The surface this antibody Fv covers on the ribonuclease P protein component of a Chloroflexota bacterium is mostly loop, with a short helical stretch near the N-terminus. The structures and outcomes here all come from computer prediction, and none is measured in an assay.

Target: MERRFRLTSSIEIQRVRRSGKSFAHPLLVLILQAGNDPISRFAVTAGTSIGNAVQRNRAKRLLRAALREVIADFPPGYNGILIARKPLVDANFSQTSAALKSLLNQAGIASSNNNG

Starting design: VH: EVQLQESGPSLVKPSQTLSLTCSVTGDSGTMHGVSWIRKFPGNKLEYMGYIYGEGSTNYHPSLKSRISITRDTSKNQYYLQLNSVTTEDTATYYCARGYLEYWGQGTSVTVSS VL: DIVLTQSPATLSVTPGDSVSLSCRASQSIDDLLHWYQQKSHESPRLLIKYASELESGIPSRFSGSGSGTDFTLSINSVETEDFGMYFCQQPRSRPLTFGGGTKLEIK

Predicted complex (target, then binder):
Amino acid sequence: MERRFRLTSSIEIQRVRRSGKSFAHPLLVLILQAGNDPISRFAVTAGTSIGNAVQRNRAKRLLRAALREVIADFPPGYNGILIARKPLVDANFSQTSAALKSLLNQAGIASSNNNG
Amino acid sequence: EVQLQESGPSLVKPSQTLSLTCSVTGDSGTMHGVSWIRKFPGNKLEYMGYIYGEGSTNYHPSLKSRISITRDTSKNQYYLQLNSVTTEDTATYYCARGYLEYWGQGTSVTVSS
Amino acid sequence: DIVLTQSPATLSVTPGDSVSLSCRASQSIDDLLHWYQQKSHESPRLLIKYASELESGIPSRFSGSGSGTDFTLSINSVETEDFGMYFCQQPRSRPLTFGGGTKLEIK
């Protein structure tokens, strides 16, 4: 995922966690909130509860790869967080991508490839 | 393909309110918003503001006291109001979607007595 | 506010020439710069996003480069349809701002 789309401010991340709208899937949680910057930005997290360091890093790479497929069509001005859930540790990219697209549909964000 | 089209009066008197409509077709996303941009005589572009799909807004600080951007989701229409206009507000007004990859045709507005 | 300064203001060329248009930002905007073309009586058309990414449907004679504060739009072998205004635009920080434009005209 391109650096321009990364949410790195811990203050902004905490604001999204506190005040954002959550959408849940068995593999991951998506939290969205309108942000101060015109570019939409995302943070990806995997807590210690989902596995060891190797498993957490793989889960993060899967989420970033899935996000990369949709980020160009994402509406401007949002801050988002993707939170890995434990079953993601055993998922493949296709399952991760489908899960993210399902959550974007629940949030009312459409992609022609996702909906087609 | 997403298509945007501006409409409204081409002539507005000073001190009145400029009201414009942006009609959007070909869009399947519900969280997308609309930007309003204007081009002054002399080719200077100014970003005026944005309305999110959920209805919150962000305005250029110099316009914040006079501008209102609203929407009607059932019609997929977005509205610009600019209060207390002067001749300095004479411009071509555009609506745009996304990261400004889709623009309307523009509508020319003259503020004159 | 981030000021975008475009130069030159006017560029007179013969079809077939290769040209470069400059845009300078008042502070670093990373790669967050877009280029637009606006021909007479038309709406702006996105050419290049994120400094160097060619928009779908735009001829390959257009290219963009730069990062930080200095950006260039290049047109290799200008065609008659390329004459018009060119604007840079930054989506890094609010308010979003445009450069003053470069007019590309026939010599």
């Amino acid at each position: 995922m391109e650096r321009r789309f990364r949410l790195t401010s811990s203050i902004e991340i905490q604001r999204v966690r506190r005040s954002g709208k959550s959408f849940a899937h068995p593999l991951l949680v998506l939290i969205l909130q309108a942000g101060n910057d015109p570019i939409s930005r995302f943070a990806v997290t995997a807590g210690t509860s989902i596995g060891n360091a190797v498993q957490r890093n793989r889960a993060k790479r899967l989420l970033r790869a899935a996000l990369r497929e949709v980020i160009a069509d994402f509406p401007p001005g949002y801050n988002g967080i993707l939170i890995a859930r434990k079953p993601l540790v055993d998922a493949n990219f296709s399952q991760t991508s489908a899960a993210l697209k399902s959550l974007l549909n629940q949030a009312g964000i459409a992609s022609s490839n996702n909906n087609g | 393909e997403v298509q945007l089209q501006e409409s409204g009066p081409s002539l507005v008197k000073p001190s009145q309110t400029l009201s414009l409509t942006c009609s959007v077709t070909g869009d399947s996303g519900t969280m997308h918003g609309v930007s309003w941009i204007r081009k002054f005589p002399g080719n200077k572009l100014e970003y005026m503001g944005y309305i999110y799909g959920e209805g919150s807004t962000n305005y250029h600080p110099s316009l914040k006291s006079r501008i209102s951007i609203t929407r009607d989701t059932s019609k997929n229409q977005y509205y610009l109001q600019l209060n207390s206009v002067t001749t300095e507000d004479t411009a071509t007004y555009y609506c745009a979607r996304g990261y400004l990859e889709y623009w309307g045709q523009g509508t020319s507005v003259t503020v004159s007595s | 506010d981030i000021v975008l300064t475009q130069s030159p203001a006017t560029l007179s060329v013969t079809p077939g020439d290769s040209v470069s248009l400059s845009c300078r930002a008042s502070q670093s905007i990373d790669d967050l710069l877009h280029w637009y073309q606006q021909k007479s009586h038309e709406s702006p058309r996105l050419l290049i996003k994120y400094a160097s990414e060619l928009e779908s449907g735009i001829p390959s004679r257009f290219s963009g480069s730069g990062s930080g504060t200095d950006f260039t739009l290049s047109i290799n072998s200008v065609e008659t349809e390329d004459f018009g205004m060119y604007f840079c635009q930054q989506p890094r920080s609010r308010p979003l701002t445009f450069g003053g434009g470069t007019k590309l005209e026939i010599k």

Numbering runs sequentially along each chain. Binder residues are marked heavy-chain or light-chain, and all others belong to the target. The light chain covers Arg4, Phe5, Pro38 and Ile39, while the heavy chain lies against Pro75 to Tyr78 and the region around Gly108. Each candidate is compared with the baseline, the best design so far.

Q: Light-chain Arg92, in CDR-L3, sits near the like charge of Arg41. Would R92P outcompete the baseline for the target?

A: No, it is predicted to lose by a wide margin, with no reliable pose. Proline removes the apparent repulsion, but it also restricts the backbone and may distort the loop.

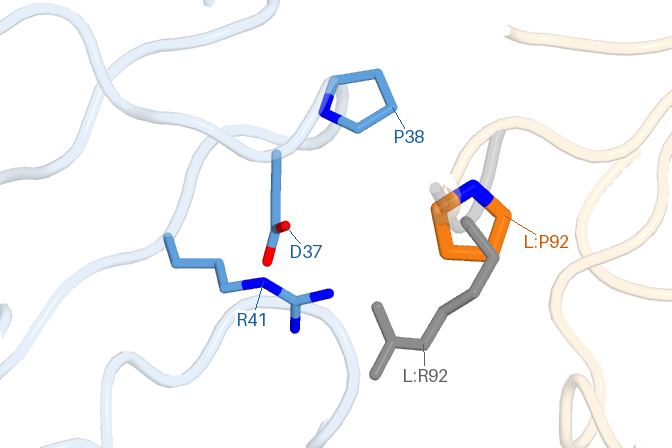
Light-chain R92P, laid onto the earlier pose near Asp37, Pro38 and Arg41, with the old side chain gray, the new one orange and target residues blue. Here and below, any dashes link polar atoms that lie close in one sampled model; the text follows the consensus of the predictions, so the two can differ.

Q: Light-chain Tyr50, in CDR-L2, packs against Arg4 and Phe5. Does binding rise after Y50Q?

A: No, predicted binding falls sharply, and the docking becomes uncertain. Glutamine probably cannot replace the broad face that a ring offers to arginine and phenylalanine.

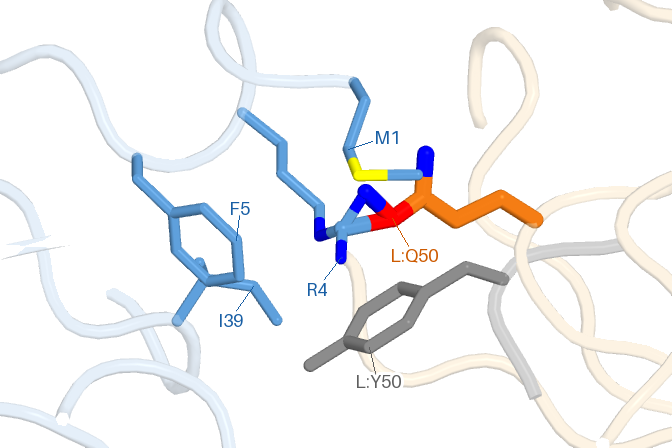
Light-chain Y50Q with Met1, Arg4, Phe5 and Ile39.

Q: Heavy-chain His32, in CDR-H1, rests on Pro75. Does binding survive H32P intact?

A: No, it is expected to weaken greatly, and no dependable pose emerges. Losing the imidazole ring, losing the backbone NH or kinking the loop could each be responsible.

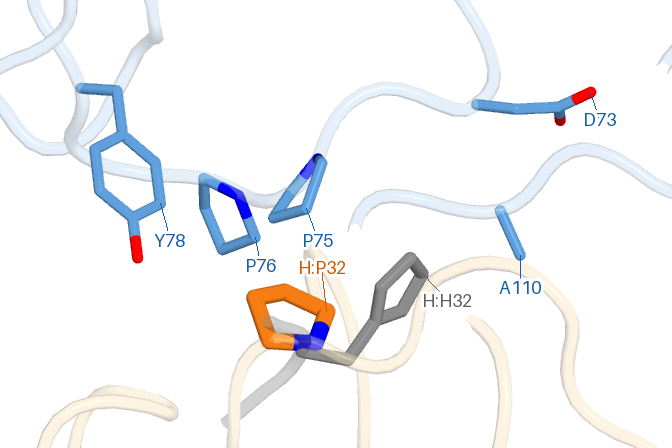
Heavy-chain H32P, laid onto the earlier pose near Asp73, Pro75, Pro76, Tyr78 and Ala110.

Q: Heavy-chain Thr30, in CDR-H1, packs against Gly108 and hydrogen-bonds to its backbone. Does T30V help or hurt?

A: Neither, by prediction, so the baseline stands. The valine only grazes Ser111, and heavy-chain Met31 loses its contact with Ala107. The bonds to Gly108 therefore seem dispensable.

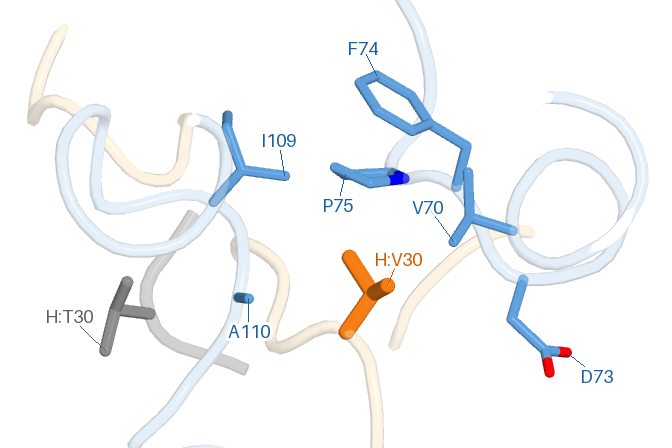
Heavy-chain T30V, with the old binder laid onto the new pose, near Val70, Asp73, Phe74, Pro75, Ile109 and Ala110.

Q: Light-chain R92E reverses the charge next to Arg41. Which better describes this candidate, a stronger binder than the baseline or a weaker one?

A: A much weaker one in the model, which cannot place it with confidence. Glutamate might be expected to pair with Arg41, but the acidic Asp37 is also nearby. Since proline fares just as poorly, the arginine itself may be contributing something.

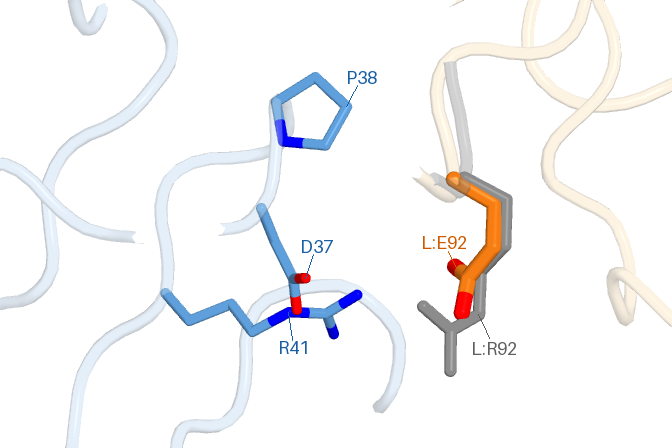
Light-chain R92E, laid onto the earlier pose near Asp37, Pro38 and Arg41.

Q: Light-chain Arg94, in CDR-L3, hydrogen-bonds to the backbone of Gly35 and Asn36 and touches Pro38. Is R94Y harmful or helpful?

A: Helpful, the prediction suggests, and R94Y enters the baseline. The tyrosine packs against Asp37 and Pro38. The pose shifts, with heavy-chain Met31 trading Tyr78 and Ala107 for Phe74, Pro75 and Ala110, and heavy-chain His32 leaving Pro75. A flat ring against proline may suit this loop better than a flexible hydrogen-bond donor does.

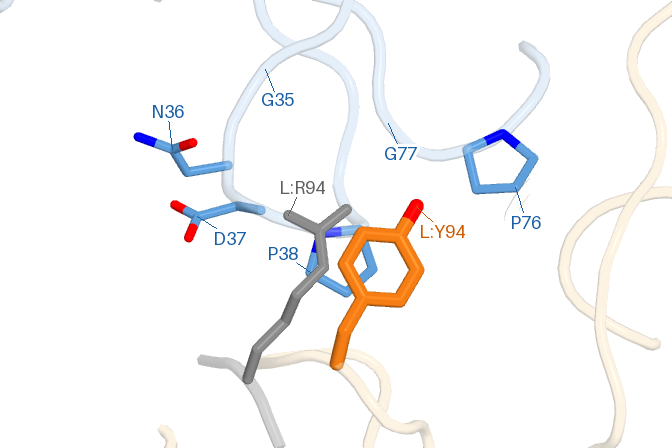
Light-chain R94Y with Gly35 to Pro38, Pro76 and Gly77.

Q: Light-chain Y50F removes the hydroxyl from the ring lying on Arg4 and Phe5. Would this candidate outcompete the baseline?

A: Plausibly not; they look evenly matched in the model, and the tyrosine stays. Phenylalanine keeps both contacts and adds Ile39. The pose moves, returning heavy-chain Met31 to Tyr78. Set beside Y50Q, this suggests that the ring matters and the hydroxyl does not.

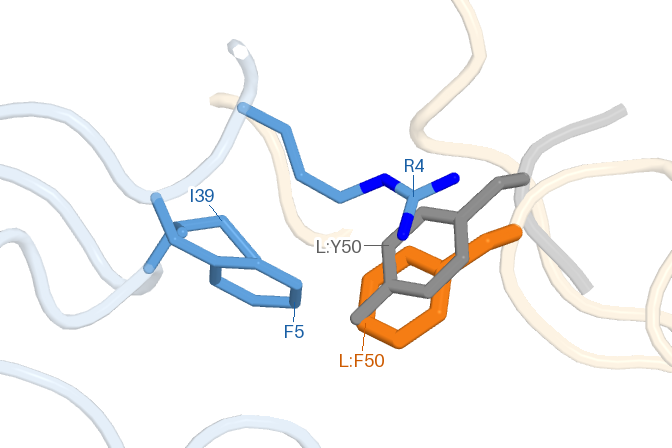
Light-chain Y50F with Arg4, Phe5 and Ile39.

Q: Heavy-chain Tyr52, in CDR-H2, packs against Pro76 and Tyr78 and hydrogen-bonds to the Pro76 backbone. Does binding rise after Y52E?

A: No, computed binding drops steeply, leaving no trustworthy pose. The likely cost is replacing a ring with a charge on a largely nonpolar patch.

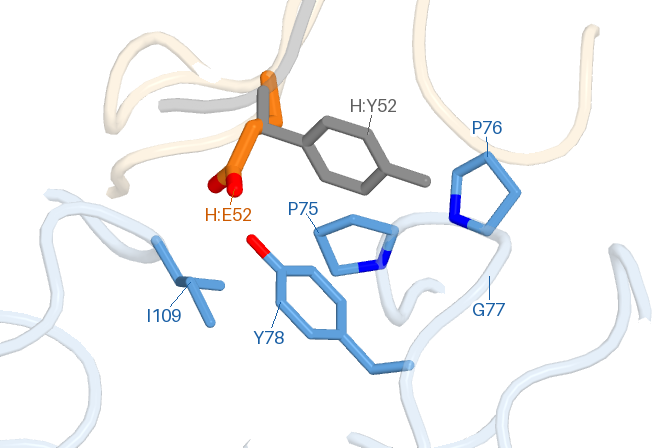
Heavy-chain Y52E, laid onto the earlier pose near Pro75 to Tyr78 and Ile109.

Q: Heavy-chain Tyr50, also in CDR-H2, lies against Pro76. Does binding survive Y50F intact?

A: Yes, it is predicted to hold about level, and the baseline is unchanged. Phenylalanine still covers Pro76, although the pose shifts and heavy-chain Tyr52 gives up its bond to that residue's backbone. The contact appears to need no hydroxyl.

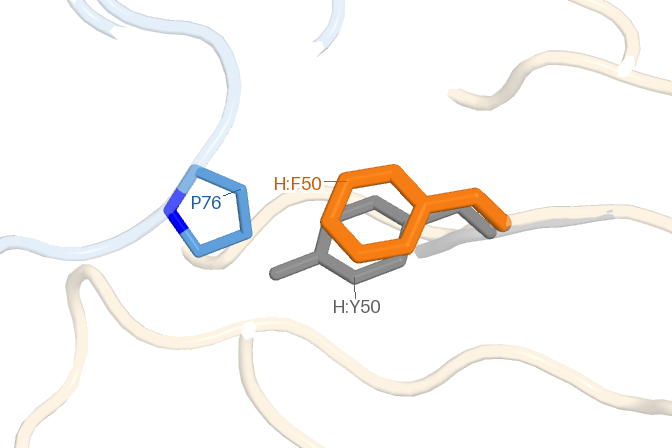
Heavy-chain Y50F, with the old binder laid onto the new pose, beside Pro76.

Q: Light-chain Y50E puts an acid in place of the ring that meets Arg4 and Phe5. Does it help or hurt?

A: It hurts badly in the prediction, which settles on no clear pose. A salt bridge looks tempting, but light-chain Asp31 and Glu53 already pair with Arg4 in the starting design. Like glutamine, glutamate presumably leaves Phe5 without a good packing partner.

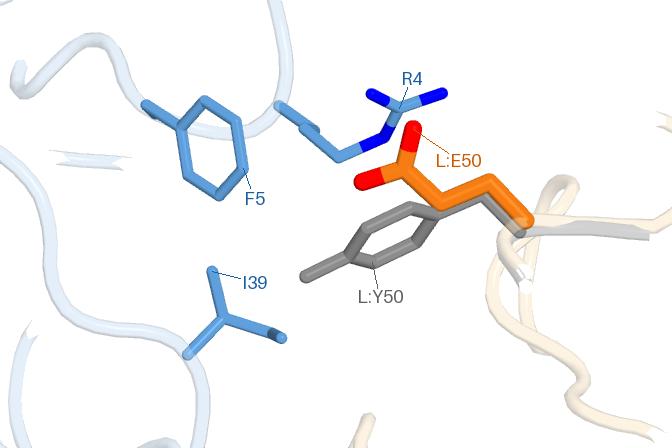
Light-chain Y50E, laid onto the earlier pose near Arg4, Phe5 and Ile39.

Q: Heavy-chain Gly53, in CDR-H2, just brushes Gly108. Is the G53D candidate a stronger binder than the baseline, or a weaker one?

A: A far weaker one, as modelled. The aspartate makes only glancing contact with Tyr78, Ala107 and Gly108, and heavy-chain Met31 loses Phe74. The new charge has no evident partner, and the loop may also need glycine's flexibility.

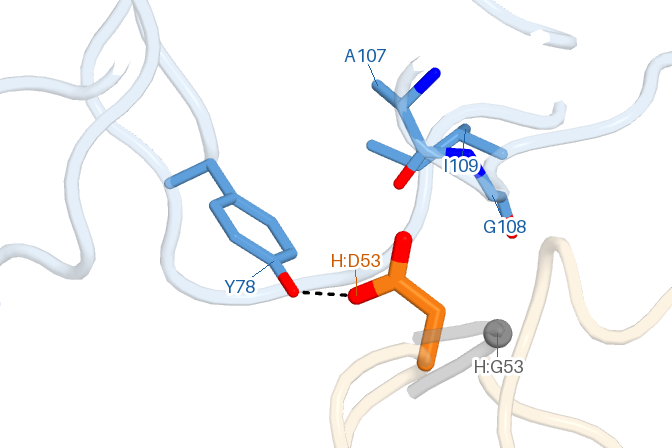
Heavy-chain G53D with Tyr78, Ala107, Gly108 and Ile109.

Q: Light-chain Ile29, in CDR-L1, makes no consistent contact with the target. Is I29V harmful or helpful?

A: Helpful, according to the model, and it joins R94Y in the baseline. Valine also stays clear of the target, but the pose shifts. Heavy-chain Thr30 forms a backbone bond with Gly108, and heavy-chain Met31 leaves Phe74, Pro75 and Ala110 to pack against and hydrogen-bond with Tyr78. Much the same shift brings no gain with light-chain Y50F, so the contacts do not explain this result.

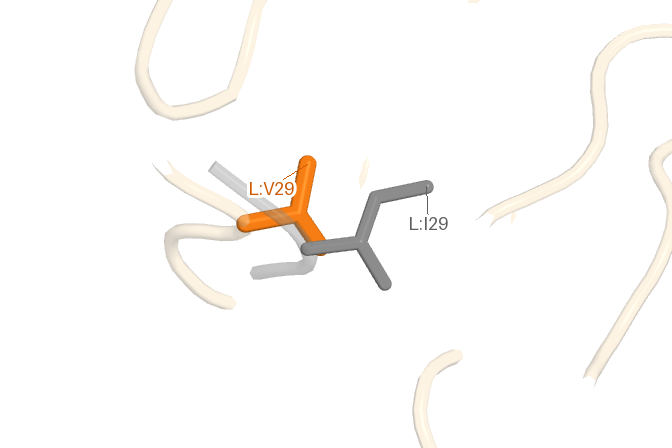
Light-chain I29V, with no target residue close enough to draw.

Q: Heavy-chain Tyr52 now packs against Ala34, Gly77 and Tyr78 and hydrogen-bonds to the Gly35 backbone. Would Y52F outcompete the baseline?

A: Plausibly not; the prediction is roughly a tie, so tyrosine remains. Phenylalanine keeps the packing and loses only the hydrogen bond. Together with Y52E, this points to the ring as the useful part.

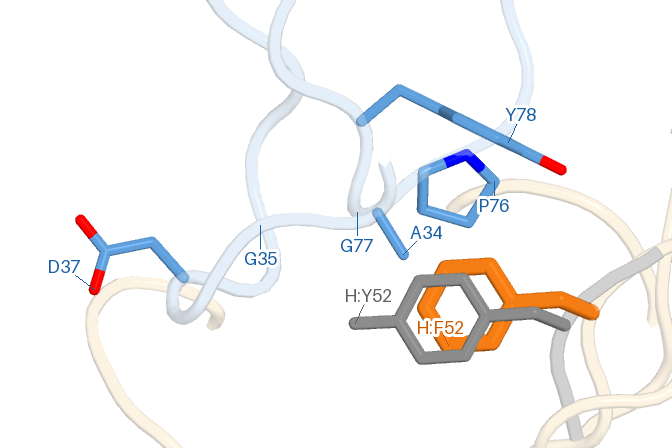
Heavy-chain Y52F with Ala34, Gly35, Asp37, Pro76, Gly77 and Tyr78.

Q: Heavy-chain Tyr99, in CDR-H3, packs against Ile39 and Pro76 and hydrogen-bonds to the Ser40 backbone. Does binding rise after Y99T?

A: Yes, predicted binding rises, and Y99T is carried forward. The threonine touches Asp73 instead, and the binder resettles. Heavy-chain Asp27, Gly29 and Thr30 gain backbone hydrogen bonds with Ser111, while heavy-chain Thr30 releases Gly108 and heavy-chain Met31 releases Tyr78. The smaller side chain may make room for CDR-H1 to line up along the target's C-terminal tail.

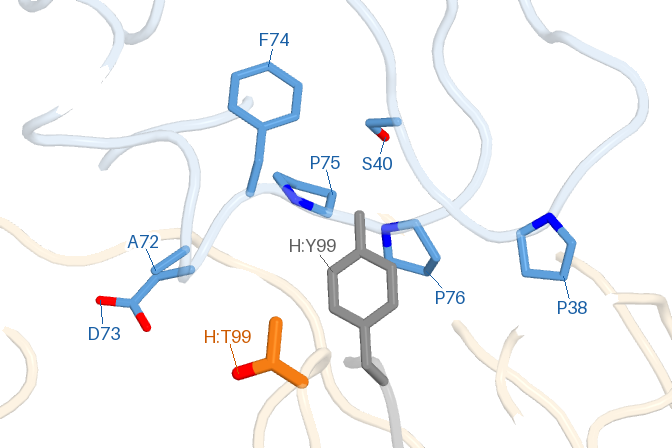
Heavy-chain Y99T with Pro38, Ser40 and Ala72 to Pro76.

Q: Heavy-chain Tyr50 now lies against both Pro75 and Pro76. Does binding survive Y50H intact?

A: No, it is predicted to weaken, and the tyrosine is kept. Histidine scarcely reaches Pro76, and the pose shifts. Heavy-chain His32 picks up Pro75 and heavy-chain Thr99 picks up Pro76, but the newly gained bonds to Ser111 are lost. Because phenylalanine is tolerated in an earlier baseline, the smaller, more polar ring is the likely problem.

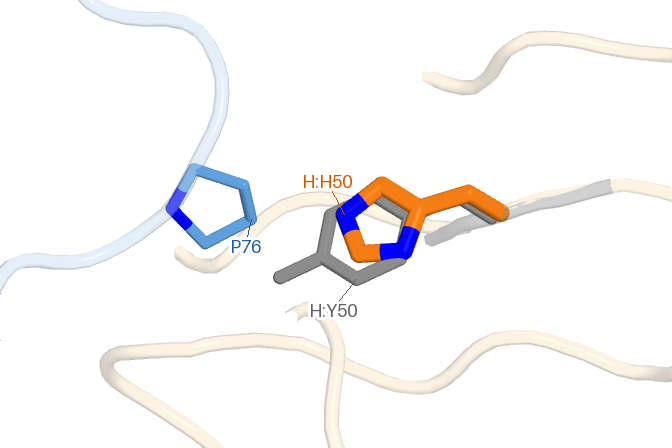
Heavy-chain Y50H, with the old binder laid onto the new pose, beside Pro76.

The best design combines light-chain R94Y and I29V with heavy-chain Y99T. It is predicted to bind far better than the starting design, with a confidently modelled interface.

Final design: VH: EVQLQESGPSLVKPSQTLSLTCSVTGDSGTMHGVSWIRKFPGNKLEYMGYIYGEGSTNYHPSLKSRISITRDTSKNQYYLQLNSVTTEDTATYYCARGTLEYWGQGTSVTVSS VL: DIVLTQSPATLSVTPGDSVSLSCRASQSVDDLLHWYQQKSHESPRLLIKYASELESGIPSRFSGSGSGTDFTLSINSVETEDFGMYFCQQPRSYPLTFGGGTKLEIK

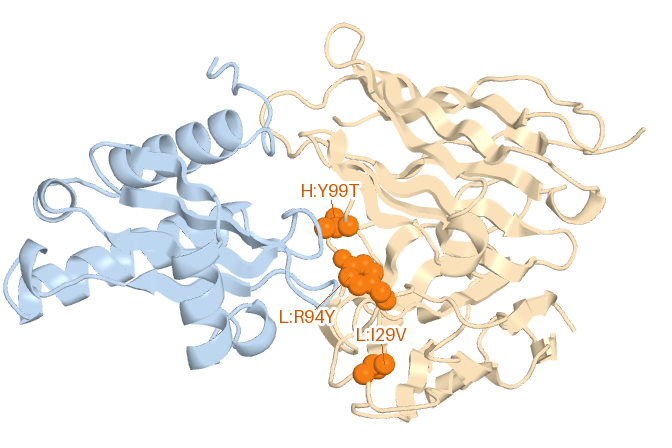
The whole final complex, with the target pale blue, the binder pale orange and the side chains that differ from the start as orange spheres.

For this target, the predictions favor aromatic rings on the exposed prolines and the N-terminal helix. Light-chain position 50 covers Arg4 and Phe5, and heavy-chain positions 50 and 52 cover Pro75, Pro76 and Tyr78. Tyrosine or phenylalanine serves at each. Tyrosine is also preferred over arginine at light-chain 94, against Asp37 and Pro38.

In the best model, light-chain Asp31 and Glu53 pair with Arg4. Light-chain Arg92 forms a salt bridge with Asp37, which may be why it is worth keeping despite Arg41. Heavy-chain Met31 nestles among Val70, Phe74, Pro75 and Ile109, and the CDR-H1 backbone bonds to Ile109 and Ser111. That arrangement comes with the small threonine at heavy-chain 99. Valine at light-chain 29 is favored too, for no visible reason.

The predictions argue against glutamine or glutamate at light-chain 50, proline or glutamate at light-chain 92, proline at heavy-chain 32, histidine at heavy-chain 50, and acids at heavy-chain 52 or 53. A nearby arginine on the target is not, by itself, a good reason to add an acid.